Designing a minibinder against a bacterial PD(D/E)XK endonuclease domain

A phenylalanine projects from a strand of the target, offering an aromatic ring on an otherwise largely polar surface. The target is a bacterial PD(D/E)XK endonuclease domain-containing protein, and its partner is a helical minibinder of 89 residues. Every structure and outcome here is inferred from computer predictions of the interface, not measured.

Target sequence: MIERANAFNTGIASEYLVLHKLYRLGLEAHLSQGNKKSIDIRVVLNDQKTLSIDVKSVRGYSSLIVNNVIARDNHFIVFVVYNNKFDEVGVIPEIFIVPSQDVVTLLTDFSGQKRIMKGKILDYKDKWEILRG

Starting binder: SQLSEESLANLRAMGPEEVLQMLADEAEHILQVADGGVSVEEFLNFFEASMGFLAFVREVFADDPEIQRVVTENEALAREARAEYFARQ

Predicted complex (target, then binder):
Amino acid sequence: MIERANAFNTGIASEYLVLHKLYRLGLEAHLSQGNKKSIDIRVVLNDQKTLSIDVKSVRGYSSLIVNNVIARDNHFIVFVVYNNKFDEVGVIPEIFIVPSQDVVTLLTDFSGQKRIMKGKILDYKDKWEILRG
Amino acid sequence: SQLSEESLANLRAMGPEEVLQMLADEAEHILQVADGGVSVEEFLNFFEASMGFLAFVREVFADDPEIQRVVTENEALAREARAEYFARQ
């Protein structure tokens, strides 16, 4: 499993998938390359409003580790879950769009590791409309 | 961190299949962090939290041989990832 999975590629693939979806929804969006803050994508809604997105992904399905998430206005965590089918390029993963303020209330603690369990975010699946402002 | 009533309740509420999936997902996260160019302090904090989580799972699911085996595999992976991380410094 570990040698078959390039975990770095999962993150990159997921960022481009989210960007792809945003463009198909007619949104102006940009990757935040070189940014060391946890902001992967910026969405420009108008001259006065920009959203930020941090993309978290997992090849499996149970949970995503989300340590260091800070709740902010206009900041979203987008979770991309491949359900153990990352290598099947024709299979579309599940995508959950969650305001960062909601994320911090939905965390499950496992002895200091904080995670989002997939069962806690099911209502956020494909909720792209919250990104339109 | 410290073992808490909340953490214990969270883990005990999970079925063994979900625990095994969480361990597999943790293995992926270990590789992401080790290869992700994080600072030494960030890596060591992550490593200590991961080893604590694995010890926690080992204790709660002491009667599940498959979970015990996968915890051992993840511990070995974490130690290998640590060695590789420091070899690149």
């Amino acid at each position: 499993m570990i040698e078959r999975a390039n975990a770095f590629n999962t993150g990159i693939a997921s960022e481009y998938l989210v960007l792809h979806k945003l463009y198909r929804l007619g949104l102006e969006a940009h990757l935040s390359q070189g940014n060391k803050k946890s902001i992967d994508i910026r969405v420009v809604l108008n001259d006065q409003k920009t959203l930020s997105i941090d993309v978290k992904s997992v090849r499996g399905y149970s949970s995503l580790i989300v340590n260091n998430v800070i709740a902010r206005d206009n900041h979203f965590i987008v979770f991309v879950v491949y359900n153990n089918k990352f290598d099947e390029v024709g299979v579309i993963p599940e995508i959950f769009i969650v305001p960062s303020q909601d994320v911090v209330t939905l965390l499950t603690d496992f002895s200091g590791q904080k995670r989002i369990m997939k069962g806690k975010i099911l209502d956020y699946k494909d909720k792209w409309e919250i990104l339109r402002g | 961190s410290q073992l808490s009533e909340e953490s214990l309740a969270n883990l005990r509420a999970m079925g063994p299949e979900e625990v095994l999936q969480m361990l597999a997902d943790e293995a992926e996260h270990i590789l992401q962090v080790a290869d992700g160019g994080v600072s030494v302090e960030e890596f060591l904090n992550f490593f200590e939290a991961s080893m604590g989580f694995l010890a926690f799972v080992r204790e709660v699911f002491a009667d599940d041989p498959e979970i015990q085996r996968v915890v051992t595999e993840n511990e070995a992976l974490a130690r290998e990832a640590r060695a590789e991380y420091f070899a690149r410094q």

The binder's first three helices gather around that ring, target Phe110. Helix 2 also runs past target Arg115 and the target loop carrying Tyr61 and Ser62. Each mutant is made from, and compared with, the current lead, initially the starting binder.

Mutant 1. Q: Does D25H show enhanced predicted affinity over the current lead? A: No, greatly diminished. Binder Asp25, on helix 2, rests against target Val58 and hydrogen-bonds to target Ser62 and the Tyr61 and Ser62 backbone. Histidine probably cannot stand in for a carboxylate here, though the mutant cannot be placed reliably.

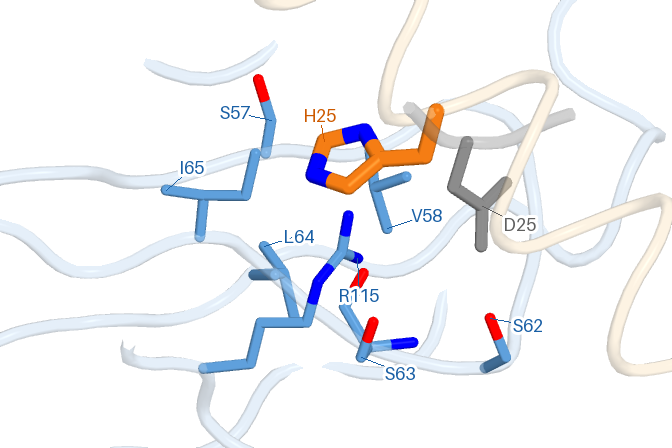
D25H, with the old side chain gray, the new one orange, and target residues including Val58, Ser62 and Arg115 blue. The close-ups each come from a single predicted structure, whose polar contacts are dashed; some don't hold up in repeat predictions, and the text doesn't count them.

Mutant 2. Q: Is N10K predicted to bind worse than the current lead? A: No, they're comparable. Asn10, on binder helix 1, touches target Thr108 and Phe110 and bonds to the Asp109 backbone. Lysine only grazes Phe110, and binder Ser7 loses a hydrogen bond to Asp109, so these contacts appear dispensable.

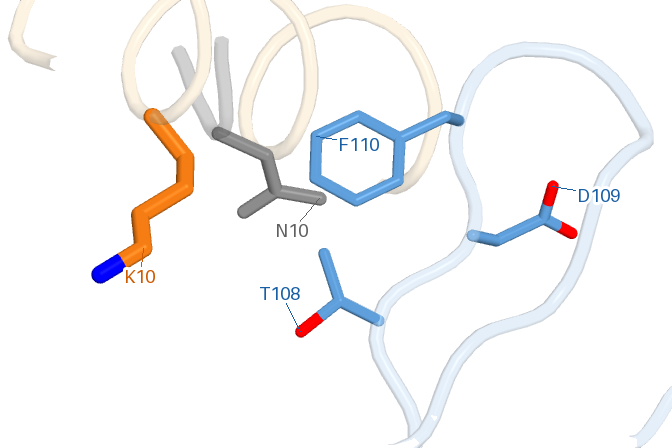
N10K beside target Thr108, Asp109 and Phe110.

Mutant 3. Q: What's the computed binding outcome of D25W? A: A reduction. The binder gives up the aspartate that bonds to the target's Ser62 loop, and its position becomes uncertain. A bulky indole, unable to accept those hydrogen bonds, is presumably a poor substitute.

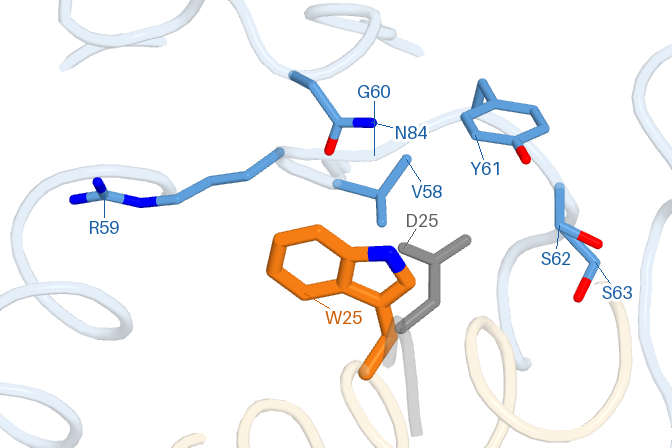
D25W beside target Val58, Tyr61, Ser62 and Asn84.

Mutant 4. Q: Is predicted binding to the target enhanced by D25E? A: Yes, greatly, and this mutant becomes the current lead. Where aspartate bonds to target Tyr61 and Ser62, glutamate bonds to the Ser62 and Ser63 backbone and the Ser63 side chain, and forms a salt bridge with target Arg115. Its extra methylene seems to let one carboxylate serve both the serines and the arginine. Binder Glu18 and the Met22 backbone also gain hydrogen bonds, to target Ser62 and Arg115 respectively, while binder Glu28 loses one to target Thr10.

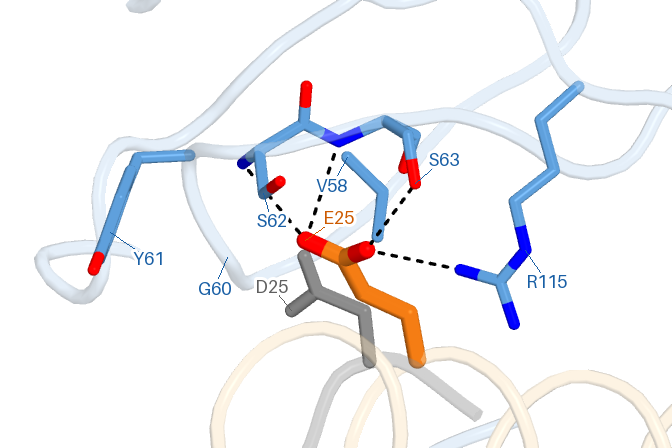
D25E beside target Val58, Ser62, Ser63 and Arg115.

Mutant 5. Q: Is Q21M modelled as a stronger or weaker binder than the current lead? A: Neither, about on par. Gln21, on binder helix 2, lies against target Tyr61 and Ser62 and hydrogen-bonds to target Asn84. Methionine gives up the bond but keeps the packing and reaches target Gly60, which may compensate.

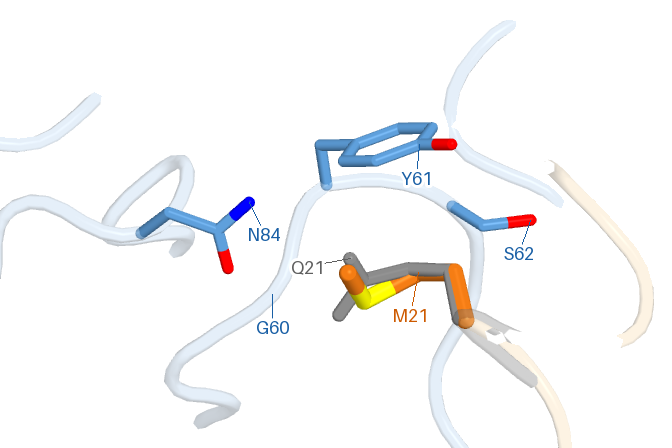
Q21M beside target Gly60, Tyr61, Ser62 and Asn84.

Mutant 6. Q: Does Q21H show enhanced computed affinity over the current lead? A: No, diminished. Histidine bonds to target Tyr61 but drops glutamine's contacts with target Ser62 and Asn84. Binder Glu25 gains a bond to Ser62, yet binder Glu18 lets go of that serine and binder Met14 leaves target Met117. The rigid ring may unsettle the fit along the loop.

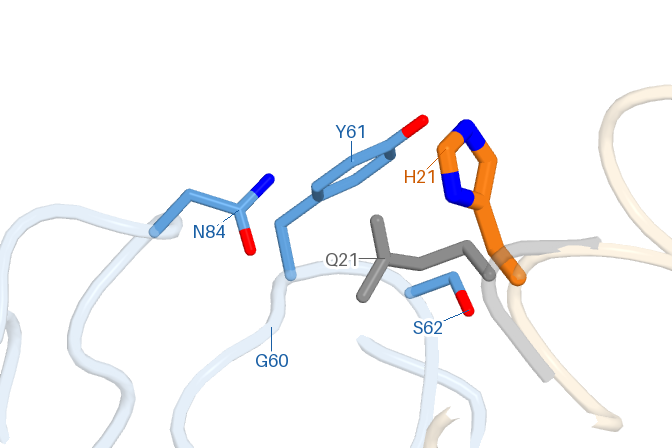
Q21H beside target Tyr61, Ser62 and Asn84.

Mutant 7. Q: Is F53Q expected to bind worse than the current lead? A: Yes, far worse. Phe53, on binder helix 3, nestles against target Phe110, Gln113 and Arg115. With glutamine, no dependable arrangement emerges. A likely reason is that a neutral amide sacrifices the ring's packing without offering the arginine much in return.

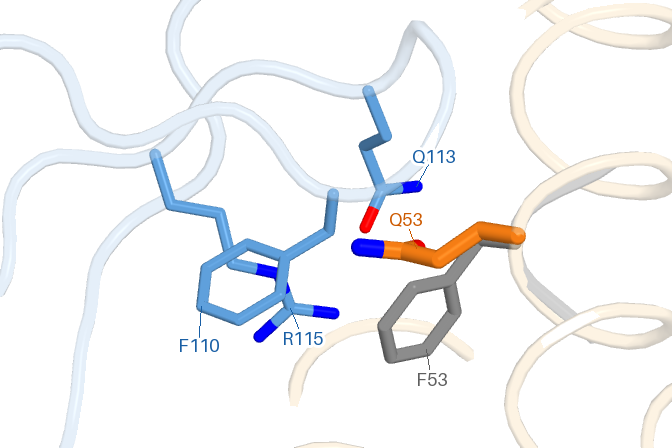
F53Q, laid onto the earlier design's pose, beside target Phe110, Gln113 and Arg115.

Mutant 8. Q: What's the predicted binding outcome of M22D? A: A large reduction. Met22, on binder helix 2, leans on target Phe110 and Arg115, whereas the mutant finds no convincing position. Aspartate probably leaves that space underfilled and puts a charge against the ring, a cost the nearby arginine does not seem to repay.

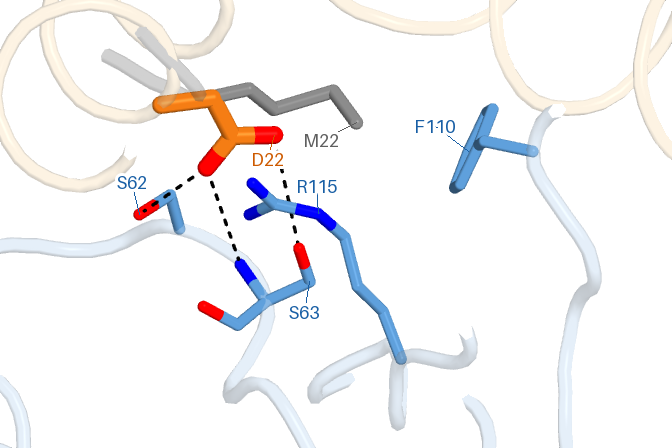
M22D beside target Ser62, Ser63, Phe110 and Arg115.

Mutant 9. Q: Is modelled binding enhanced by E25T? A: No, greatly diminished. The binder's threonine merely brushes target Val58, Ser63, Ile65 and Arg115, and glutamate's hydrogen bonds and salt bridge are gone. A short, neutral side chain apparently cannot span this site, even with a hydroxyl.

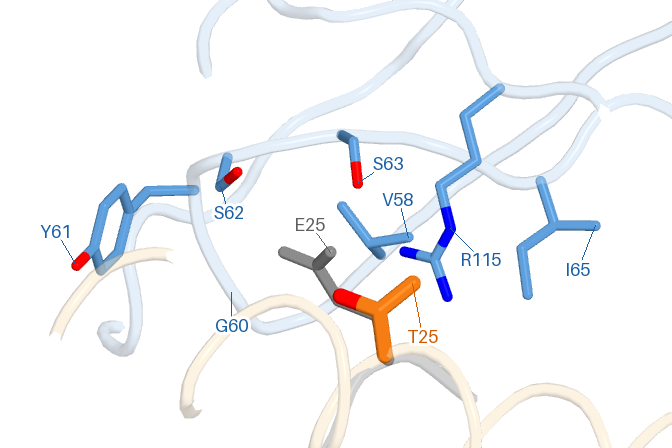
E25T beside target Val58, Ser63, Ile65 and Arg115.

Mutant 10. Q: Is E84K predicted to bind more strongly or more weakly than the current lead? A: Neither, about on par. Glu84, on binder helix 4, forms a salt bridge with target Arg4, while lysine makes no lasting contact. Ion pairs open to water often contribute little, which may be the case here.

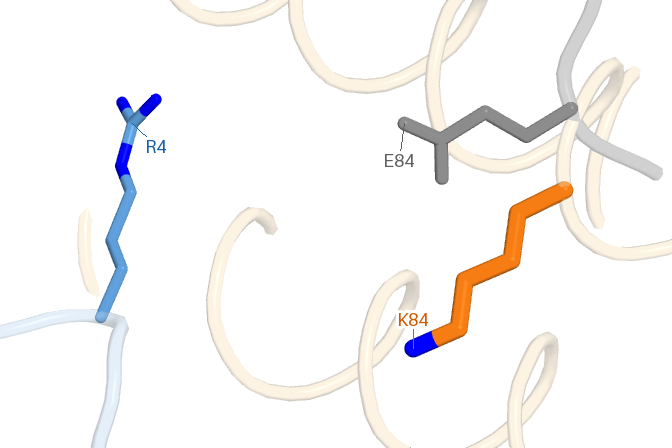
E84K beside target Arg4.

Mutant 11. Q: Does F46D show enhanced predicted affinity over the current lead? A: Yes, enhanced, and the replacement is carried forward with D25E. Phe46, on binder helix 3, has no consistent partner on the target, whereas aspartate hydrogen-bonds to target Asn67. A small polar group plausibly suits this asparagine-bearing loop. Binder Glu28 also trades target Val58 for Ala7 and Thr10, regaining its bond to the threonine.

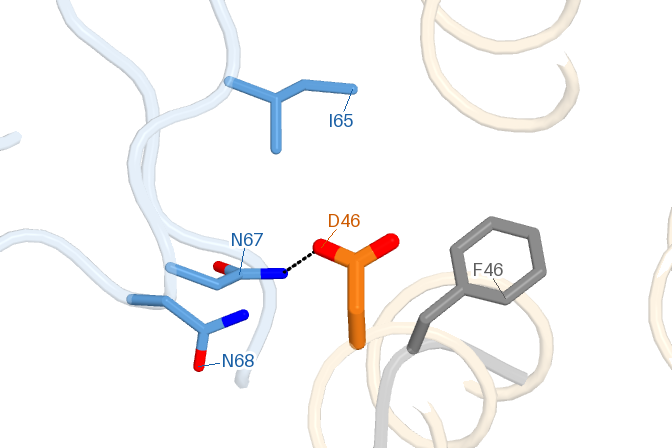
F46D beside target Ile65, Asn67 and Asn68.

Mutant 12. Q: Is E25V computed to bind worse than the current lead? A: Yes, worse. Valine sits against target Val58 and Ile65 but makes none of glutamate's polar contacts, and binder Glu18 loses its bond to target Ser62. Binder Glu26 takes up a salt bridge with target Arg115, which apparently cannot replace the whole network.

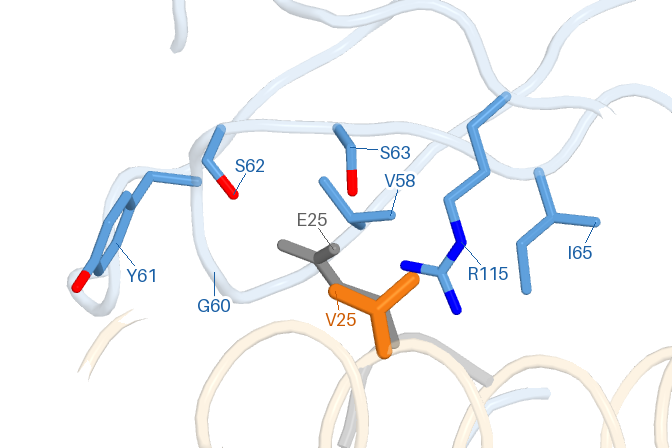
E25V beside target Val58, Ser62, Ile65 and Arg115.

Mutant 13. Q: What's the modelled binding outcome of E42P? A: No meaningful shift. Binder Glu42 touches target Asn68 and hydrogen-bonds to it through its own backbone, and proline does both too. The position lies near the start of helix 3, where proline is often tolerated.

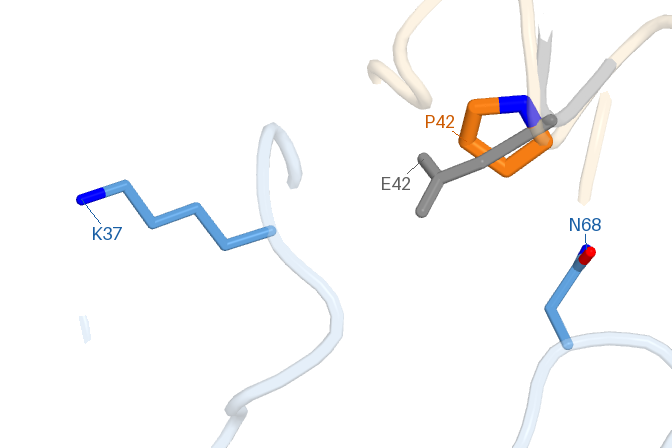
E42P beside target Lys37 and Asn68.

Mutant 14. Q: Is predicted binding enhanced by F53E? A: No, essentially unaltered. Like phenylalanine, glutamate lies against target Phe110 and Gln113, and it adds a hydrogen bond to Gln113 and a salt bridge with target Arg115. Binder Ser50 also bonds to Gln113, while binder Met22 loses its backbone bond to Arg115. Charge may repay the lost ring as glutamine cannot, although the glutamine mutant also lacks F46D.

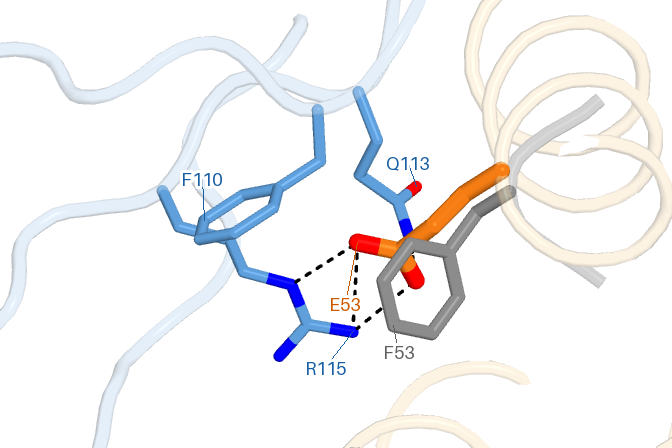
F53E beside target Phe110, Gln113 and Arg115.

Mutant 15. Q: Is E26D expected to be a stronger or weaker binder than the current lead? A: Stronger, and the replacement is kept. Glu26, on binder helix 2, only rests against target Ile65, whereas aspartate hydrogen-bonds to target Gln113. Binder Asp46 also gains a bond to target Asn68. The charge is unchanged, so the benefit probably comes from where the shorter side chain holds it.

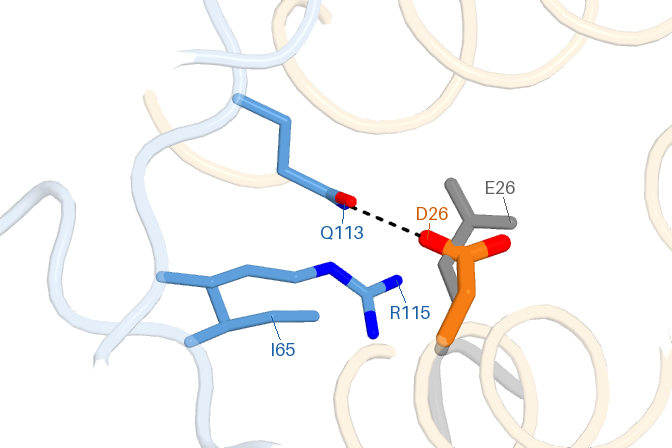
E26D beside target Ile65, Gln113 and Arg115.

Mutant 16. Q: Does Q21Y show enhanced modelled affinity over the current lead? A: No, diminished. Tyrosine keeps glutamine's contacts with target Tyr61 and Asn84 but not with Ser62. Binder Glu25 and Asn45 gain hydrogen bonds, yet binder Glu18 loses its bond to target Ser62, as it does with Q21H. This again suggests that a ring fits awkwardly here.

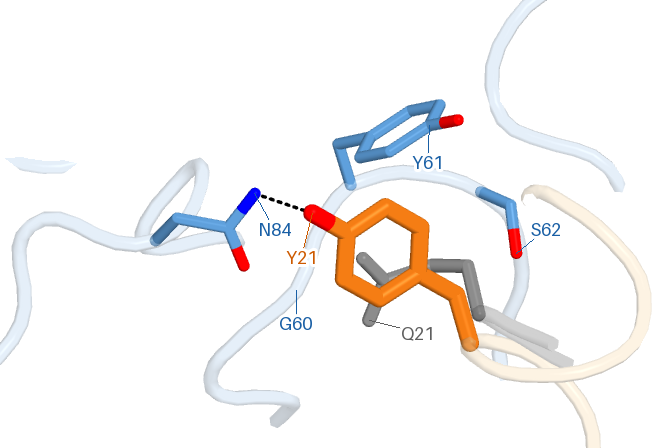
Q21Y beside target Tyr61, Ser62 and Asn84.

Mutant 17. Q: Is Q21E predicted to bind worse than the current lead? A: No, they're comparable. Glutamate has nearly glutamine's shape, and it preserves the packing against target Tyr61 and Ser62 and the bond to target Asn84. Shape seems to matter more than charge at this binder position.

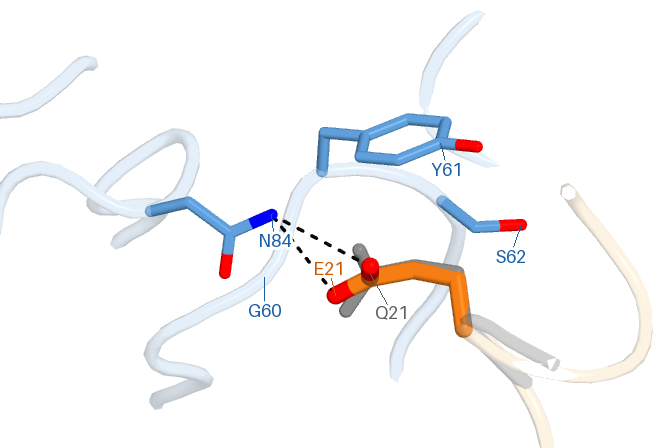
Q21E beside target Tyr61, Ser62 and Asn84.

The best design overall is D25E+E26D+F46D, predicted to bind far better than the start, with a confidently modelled interface.

Final binder: SQLSEESLANLRAMGPEEVLQMLAEDAEHILQVADGGVSVEEFLNDFEASMGFLAFVREVFADDPEIQRVVTENEALAREARAEYFARQ

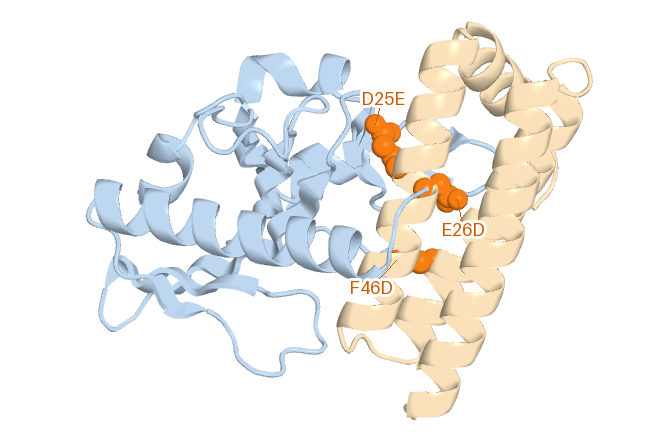
The whole final complex, with the target pale blue, the binder pale orange and the side chains of D25E+E26D+F46D as orange spheres.

Above all, the predictions favor glutamate at binder position 25, long enough to join target Ser62, Ser63 and Arg115. They also favor aspartates at binder positions 26 and 46, facing target Gln113 and the Asn67 and Asn68 loop. Against target Phe110 and Arg115, they favor keeping binder Met22 and Phe53, with glutamate a comparable alternative at 53. Binder position 21 appears to want a flexible, ring-free side chain such as glutamine, methionine or glutamate, while positions 10, 42 and 84 each tolerate the one replacement tried.

The binder choices to avoid, by these predictions, are rings or short neutral side chains at 25, histidine or tyrosine at 21, aspartate at 22 and glutamine at 53.